How can a small protein grip a surface where greasy side chains sit among acids and bases? It must cover the nonpolar patches without leaving charged groups short of water or partners. Here that problem is posed by an ABC-type transport auxiliary lipoprotein component domain-containing protein from Verrucomicrobiota, and the binder is a nanobody.

Target sequence: MNRLPASRAASLLAVALTAAGCASYQLGPVNPAIPAGQAVEVGLFQNATPLPGLAESVNASIRRELQRDGTFALATADDGDVLLTGSIDTYRRSPVSFQPRDILTVRDFEVELITRVRAAEKATGQVLLDRELTGRTTVRLGGDLASAERQALPLLANDLAKQAVALLAEGGW

Starting nanobody: EVQLVESGGGVVQPGGSLRLSCVASRIIFSDDYFAWYRQTPGNQRDWLATITSKGRTYYADSVKGRFTVSRDNAKNTVYLQMNSLRPEDTALYYCRDLTFGYWGQGTLVTVSS

This is the structural model for those sequences.
Amino acid sequence: MNRLPASRAASLLAVALTAAGCASYQLGPVNPAIPAGQAVEVGLFQNATPLPGLAESVNASIRRELQRDGTFALATADDGDVLLTGSIDTYRRSPVSFQPRDILTVRDFEVELITRVRAAEKATGQVLLDRELTGRTTVRLGGDLASAERQALPLLANDLAKQAVALLAEGGW
Amino acid sequence: EVQLVESGGGVVQPGGSLRLSCVASRIIFSDDYFAWYRQTPGNQRDWLATITSKGRTYYADSVKGRFTVSRDNAKNTVYLQMNSLRPEDTALYYCRDLTFGYWGQGTLVTVSS
Repeated sequence: MNRLPASRAASLLAVALTAAGCASYQLGPVNPAIPAGQAVEVGLFQNATPLPGLAESVNASIRRELQRDGTFALATADDGDVLLTGSIDTYRRSPVSFQPRDILTVRDFEVELITRVRAAEKATGQVLLDRELTGRTTVRLGGDLASAERQALPLLANDLAKQAVALLAEGGW
Repeated sequence: EVQLVESGGGVVQPGGSLRLSCVASRIIFSDDYFAWYRQTPGNQRDWLATITSKGRTYYADSVKGRFTVSRDNAKNTVYLQMNSLRPEDTALYYCRDLTFGYWGQGTLVTVSS
């Protein structure tokens, strides 16, 4: 009878050892868990790129994503528990497709927004998140490049916001 | 590149008071959040107090009631008023901005007879 319980215990230990097989994770938990329902205050997002309007787009998208996600409350005054800030450092674009009859003319671009996102707990000074994120989208060059880029900004900001809120909600696991 | 400069450290007797200053430059001071920390040799920096952009304050239990953080936006300065000082308050005191995470160089406080 003990062999059956021992076999199940050994199987559970083997699964646990497999899950813990990432010994390189000796760093332990990087971020403590943030209790659900804590209020997040979206602070300054500095724009170091030549593209105007990024800071406002990113800030607005993060606020929308916090409300949509629902794990945290969105602070509307300075009474939030967590201060979320960032620096929008780099905008890149890369061709990903060309015109069917003119392979030297780009039709579609992948665009990337490289942003450092930081979260700090106000009442402890603890850094909960300090990561480089990359927002991505694909844009069709239908008219001029400036128009295509302006239309891409909300999409980049939305993608970045989803990543930032997901990391904040899943930190400390 | 944010620059934070602490001052006001020195030697004080137990039970005495001291006021630290942190002057910030190259940031939008009125929108930033600041915190005070202290560090003894061989230990991590301990959080003491936070002040928000609108003046809300938070304190560690170890200093609550003895220390007061304040700010003067016209002077781009954050203060730490330290009262009823004890020998265990002897440490290097740091200012930090919470928006970008920069540290000052620290100012030494020694509480001794």

Every structure and outcome here is computed, and nothing is measured. Numbering runs sequentially along each chain, without an antibody scheme.

At the outset, the binder's Tyr33 in CDR1 meets the target's Glu41, Leu83 and Lys122. CDR2 lies along target loops bearing Asp78, Asp79 and Lys122, while CDR3 reaches the target's Leu44 and Thr85. Each round mutates the best binder so far, the template, which is replaced only by a better variant.

## Round 1: positions 55 and 100

Problem: Is predicted binding stronger or weaker with G55I and F100Y?

Solution: Weaker. In the template, Gly55 of CDR2 grazes the target's Asp78, and Phe100 of CDR3 rests on its Leu44. The variant cannot be placed reliably, so any cost of the added bulk or hydroxyl is conjecture.

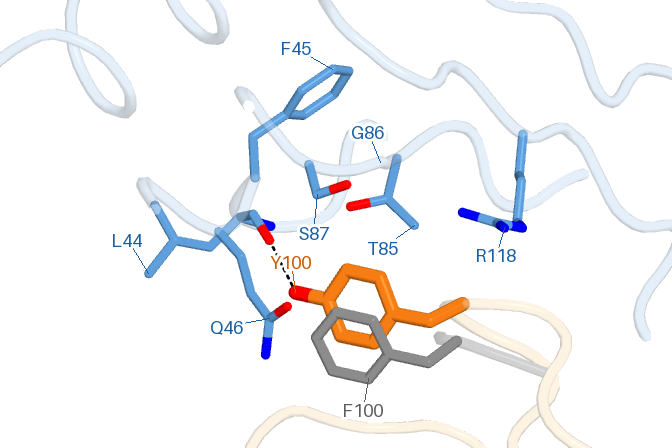
F100Y is shown with the old side chain gray, the new one orange and target residues, including Leu44, Gln46 and Arg118, blue. Each close-up shows one of several predicted models, with close polar atoms joined by dashes; the text goes by what most predictions agree on, which may be fewer bonds.

## Round 2: positions 31, 54 and 101

Problem: Do D31L, K54R and G101F push predicted affinity up or down?

Solution: Up, by a lot. Gly101 in CDR3 hardly reaches the target's Arg118, whereas Phe101 spreads over its Arg118, Ala120, Val127 and Asp130. Covering this partly nonpolar patch is the likeliest gain, though no variant isolates it. The binder's Leu31 has no steady contact, and Arg54 lies against the target's Asp78 as lysine does. All three mutations enter the template.

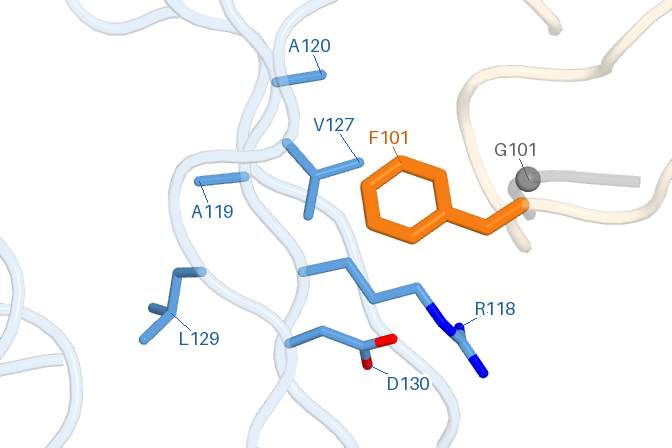
G101F is shown with the target's Arg118, Ala120, Val127 and Asp130.

## Round 3: positions 56, 100 and 101

Problem: For modelled binding, is the R56K, F100Q, F101L variant an upgrade or a downgrade?

Solution: A downgrade. The template's Phe100 lies against the target's Leu44, Gln46 and Arg118, but glutamine only brushes the last two. Leu101 misses the target's Ala120, and Lys56 loosens the hold on its Asp79. Losing both rings plausibly leaves the strands less well covered.

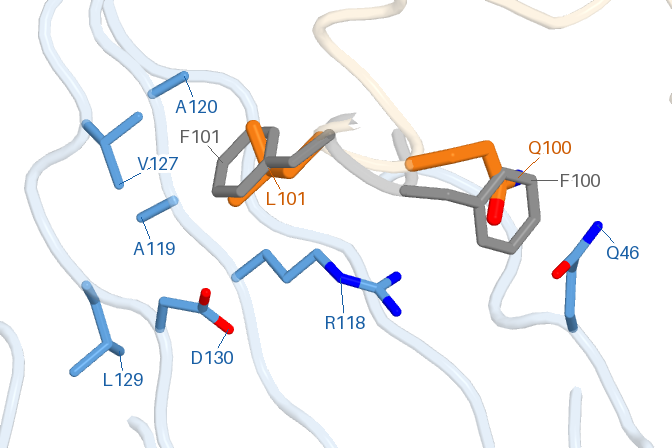
F101L and F100Q are shown near the target's Gln46, Arg118, Ala120 and Val127.

## Round 4: positions 58, 100 and 101

Problem: What do Y58L, F100G and F101L do to predicted affinity?

Solution: They reduce it sharply. In CDR2, Leu58 keeps the target's Lys122 but loses its Ala123. Gly100 has no side chain to offer, and Leu101 retains only the target's Arg118 and Val127. New hydrogen bonds from the binder's Tyr37 and Arg96 apparently cannot repay the lost aromatic surface.

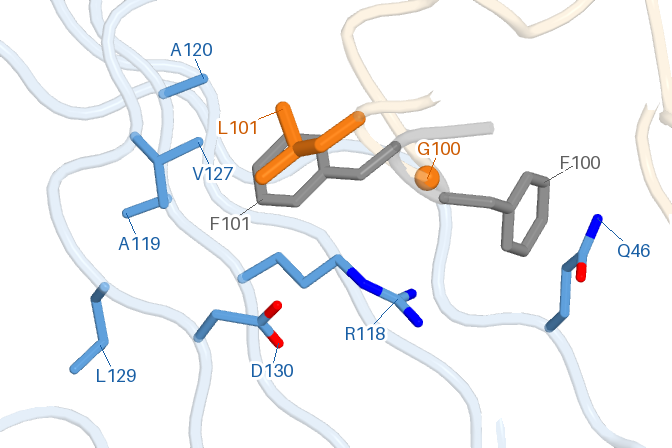
F101L and F100G are shown near the target's Gln46, Arg118 and Val127.

## Round 5: positions 33, 98 and 101

Problem: With Y33N, L98F and F101N, should we expect stronger or weaker binding?

Solution: Weaker. Phe98 in CDR3 improves on leucine's faint contacts, reaching the target's Leu83, Lys122 and Gly125. However, Asn33 loses tyrosine's hydrogen bonds to the target's Glu41 and Asp78, and Asn101 only skims its Val127. These losses seem to outweigh the new ring.

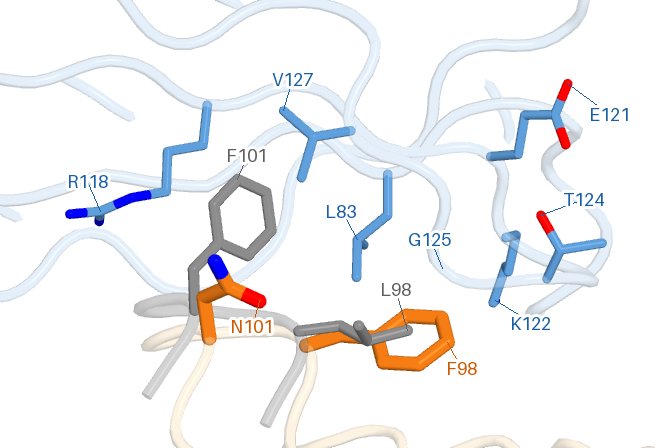
F101N and L98F are shown with the target's Leu83, Lys122, Gly125 and Val127.

## Round 6: positions 58, 100 and 101

Problem: Which way do Y58Q, F100N and F101W move computed affinity?

Solution: Far down. Polar amides replace the rings that cover the target's Lys122, Ala123 and Leu44, and tryptophan may be too large for the patch around its Val127. With no dependable model of the complex, these remain guesses.

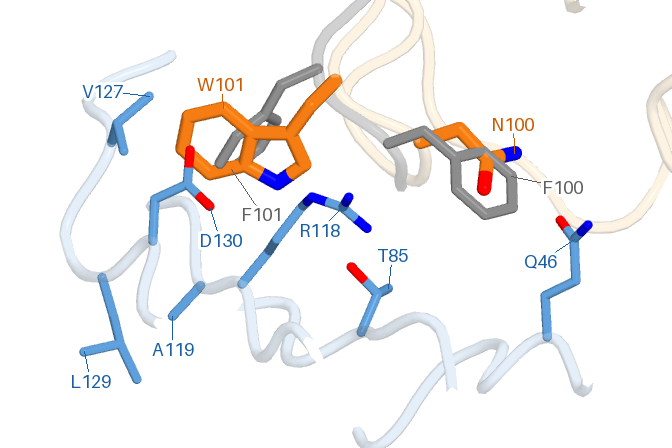
F101W and F100N are laid onto the template's pose near the target's Gln46, Arg118 and Val127.

## Round 7: positions 33, 58 and 100

Problem: Do Y33F, Y58T and F100Y upgrade or downgrade predicted binding?

Solution: They downgrade it severely, leaving the binder's position uncertain. Phe33 lacks the hydroxyl for bonding to the target's Glu41 and Asp78, Thr58 removes a ring beside its Lys122, and Tyr100 adds polarity near its Leu44. Any of these could contribute.

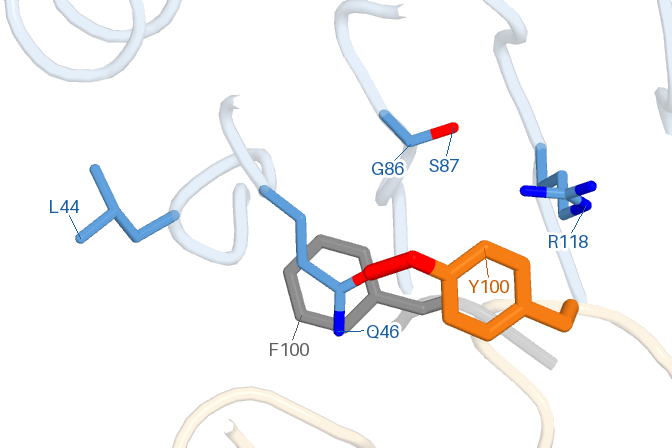
F100Y is shown with the target's Leu44, Gln46 and Arg118.

## Round 8: positions 33 and 56

Problem: What happens to modelled affinity with Y33K and R56D?

Solution: It falls steeply, and no trustworthy arrangement emerges. In the template's geometry, Lys33 would sit near the target's Lys122, and Asp56 near its Asp79. Repulsion between like charges is a reasonable suspicion at both places.

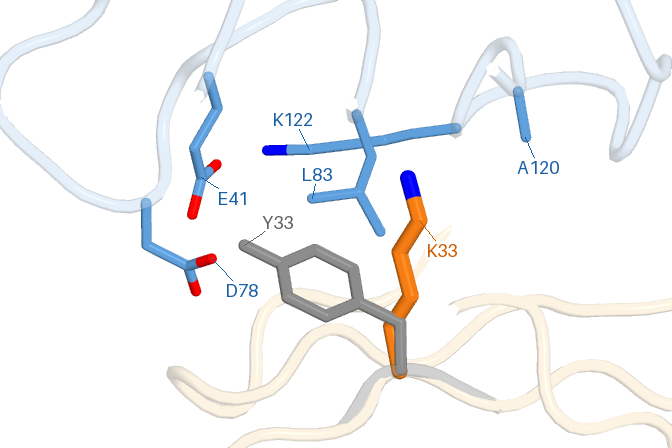
Y33K is laid onto the template's pose beside the target's Glu41, Asp78, Leu83 and Lys122.

## Round 9: positions 56, 58 and 99

Problem: Which word fits predicted binding after R56K, Y58F and T99V, stronger or weaker?

Solution: Stronger. Lys56 shifts from the target's Asp79 to its Asp78, and Phe58 keeps tyrosine's contacts. Val99 in CDR3 retains the backbone hydrogen bond to the target's Thr85, though threonine's contacts with its Leu44 and Arg118 lapse. Swapping a hydroxyl for a methyl may suit this fairly nonpolar spot, but the contacts do not explain the gain. The template takes all three mutations.

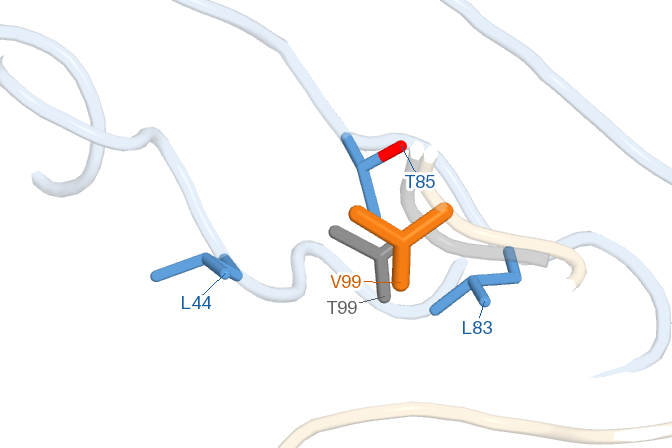
T99V is shown with the target's Leu44, Leu83 and Thr85.

## Round 10: positions 58, 99 and 100

Problem: Do F58Y, V99T and F100M send expected affinity up or down?

Solution: Down, a long way. Tyr58 and Thr99 keep their predecessors' contacts, and Met100 touches the target's Gln46 just as phenylalanine does, so the contacts offer no explanation. Since the first two mutations restore earlier residues, suspicion falls on flexible methionine replacing a rigid ring.

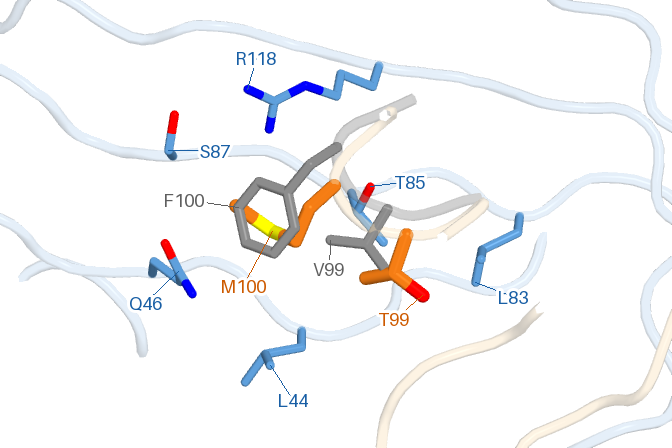
V99T and F100M are shown near the target's Leu44, Gln46 and Thr85.

## Round 11: positions 31, 98 and 99

Problem: Is the L31I, L98I, V99G variant an upgrade or a downgrade in predicted binding?

Solution: A large downgrade. Ile31 and Ile98 make firmer contacts than the leucines, with the target's Leu44 and Gly125 respectively. Gly99 keeps the backbone bond to the target's Thr85 but loses the side-chain contact, and the binder's Thr50 and Lys56 lose their partners. Glycine may loosen CDR3 and unsettle the wider fit.

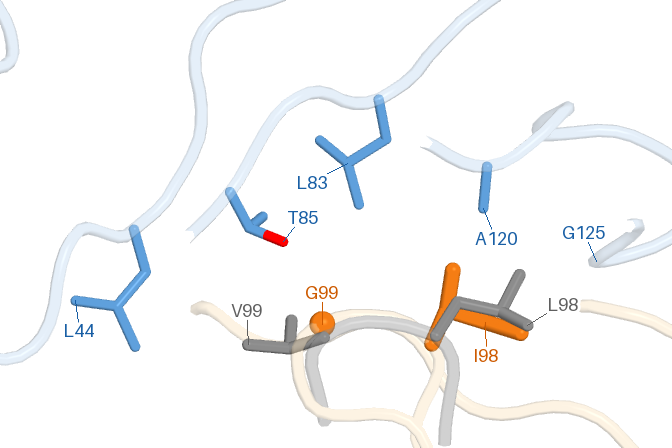
V99G and L98I are shown with the target's Leu44, Thr85 and Gly125.

## Round 12: positions 33, 52 and 55

Problem: How do Y33G, T52I and G55E affect computed affinity?

Solution: They cut it heavily. Gly33 removes the side chain facing the target's Leu83 and Lys122. In CDR2, Ile52 cannot make threonine's hydrogen bond to the target's Asp78, and Glu55 brings negative charge toward that same acid. The modelled complex is too uncertain to confirm these explanations.

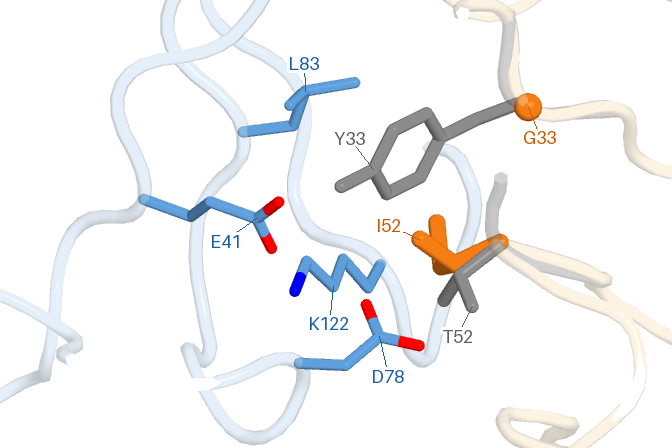
Y33G and T52I are laid onto the template's pose near the target's Glu41, Asp78, Leu83 and Lys122.

## Round 13: positions 58, 100 and 101

Problem: Is binding predicted to be stronger or weaker with F58L, F100W and F101E?

Solution: Much weaker, with no convincing fit. Glu101 would put a charge where phenylalanine covers the target's Ala120 and Val127, close to its acidic Asp130, and nearby Arg118 may not compensate. Leu58 also gives up a ring, while Trp100 demands more room.

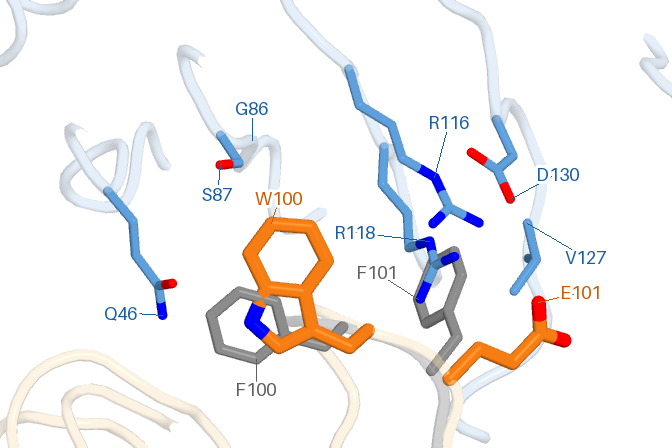
F101E and F100W are shown near the target's Gln46, Arg118, Val127 and Asp130.

## Round 14: positions 33 and 58

Problem: Do Y33D and F58Y push modelled affinity up or down?

Solution: Up. Asp33 gives up tyrosine's hydrogen bond to the target's Glu41, but stays against its Leu83 and forms a salt bridge with its Lys122. Tyr58 keeps phenylalanine's contacts, so the charge pair is the likelier cause, although it is not tested alone. The binder's Thr52 also switches from the target's Asp78 to Asp79, and Lys56 leaves Asp78. Both mutations join the template.

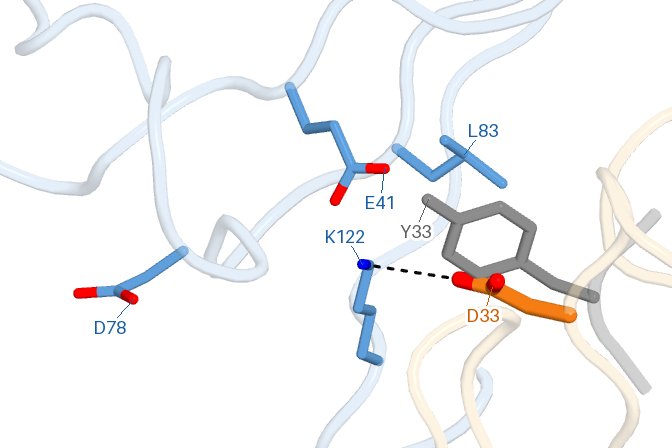
Y33D is shown with the target's Glu41, Asp78, Leu83 and Lys122.

## Round 15: positions 54, 58 and 96

Problem: Would R54Q, Y58F and R96S be an upgrade or a downgrade for expected binding?

Solution: A major downgrade, and the binding geometry becomes unclear. The template's Arg54 bonds to the backbone of the target's Ala77 and lies along its Asp78 and Asp79, so losing that positive charge probably hurts. Phe58 is tolerated in round 9. Arg96 in CDR3 scarcely meets the target, though it could support its own loop.

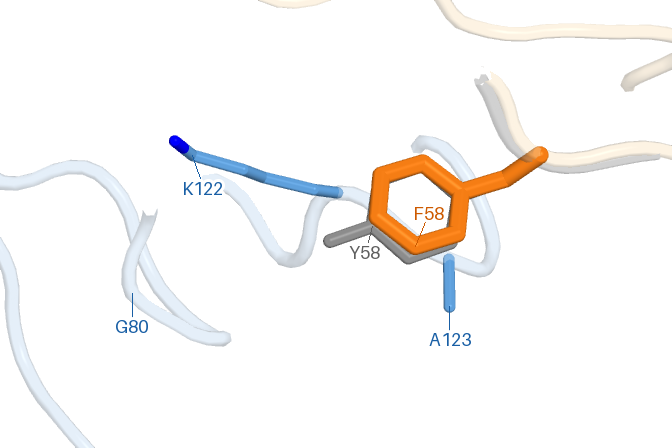
Y58F is laid onto the template's pose near the target's Gly80, Lys122 and Ala123.

## Round 16: positions 99, 100 and 101

Problem: What do V99T, F100L and F101Y do to predicted affinity?

Solution: They lower it greatly. Thr99 and Tyr101 add hydroxyls near the target's Leu44 and Val127, while Leu100 removes the ring against its Leu44 and Gln46. CDR3 may need a close, nonpolar fit, but the variant has no reliable placement to show this.

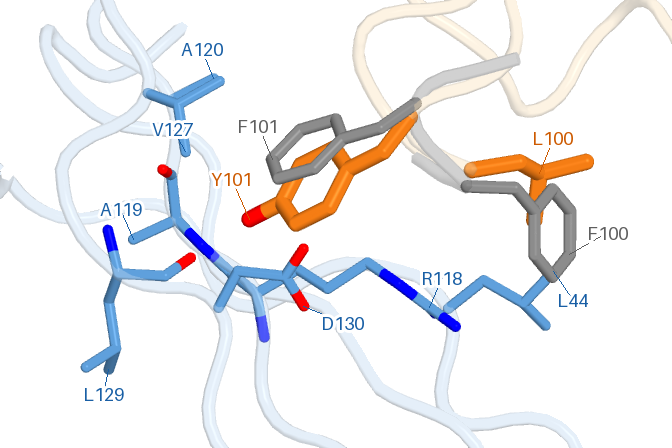
F101Y and F100L are laid onto the template's pose near the target's Leu44, Arg118, Val127 and Asp130.

## Round 17: positions 50, 54 and 99

Problem: Do T50W, R54A and V99A make computed binding stronger or weaker?

Solution: Far weaker, again without a credible fit. Trp50 puts a bulky ring where CDR2's threonine bonds to the backbone of the target's Lys122. Ala54 removes the charge beside the target's acidic loop, and Ala99 offers less surface to its Leu44 and Thr85. Their separate costs are unknown.

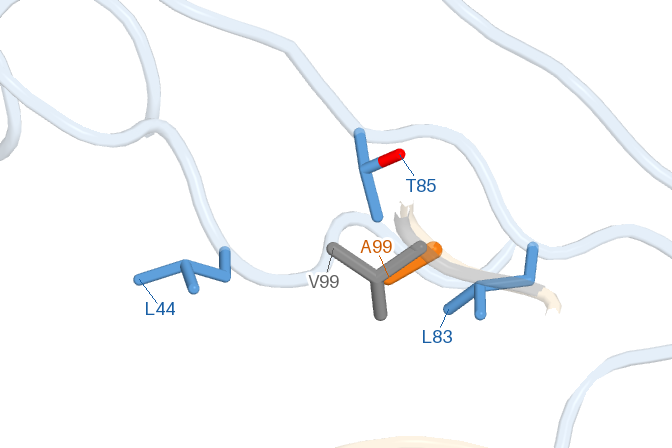
V99A is laid onto the template's pose with the target's Leu44, Leu83 and Thr85.

## What the predictions favor

The best design is the template from round 14. It carries D31L, Y33D, K54R, R56K, T99V and G101F, has a confidently modelled interface, and is predicted to bind far better than the starting nanobody.

Final nanobody: EVQLVESGGGVVQPGGSLRLSCVASRIIFSLDDFAWYRQTPGNQRDWLATITSRGKTYYADSVKGRFTVSRDNAKNTVYLQMNSLRPEDTALYYCRDLVFFYWGQGTLVTVSS

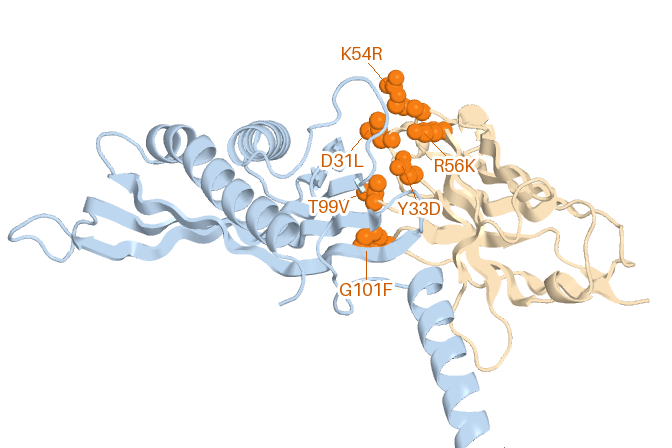
The final complex shows the target in pale blue, the binder in pale orange and side chains that differ from the start as orange spheres.

Because mutations arrive in groups, each preference is an inference. On the target's strands and neighboring Leu44, the predictions favor a nonpolar CDR3: Val99 against Thr85, Phe100 against Leu44 and Gln46, and Phe101 over Arg118, Ala120, Val127 and Asp130. Every variant replacing either phenylalanine fares worse, even with another aromatic.

At the target's loops, they favor complementary charge, with the binder's Asp33 paired to Lys122 and its Arg54 beside Asp78 and Asp79. Position 58 suits tyrosine or phenylalanine against the target's Lys122 and Ala123. The binder's Thr50 and Thr52 supply hydrogen bonds from small side chains, while framework Tyr37 and Trp47, never varied here, hold the target's turn around Gly125.

The predictions argue against acids in CDR2 facing the acidic loop, lysine at position 33, bulk in place of the CDR2 threonines, and shrinking or adding polarity to the binder's positions 99 to 101.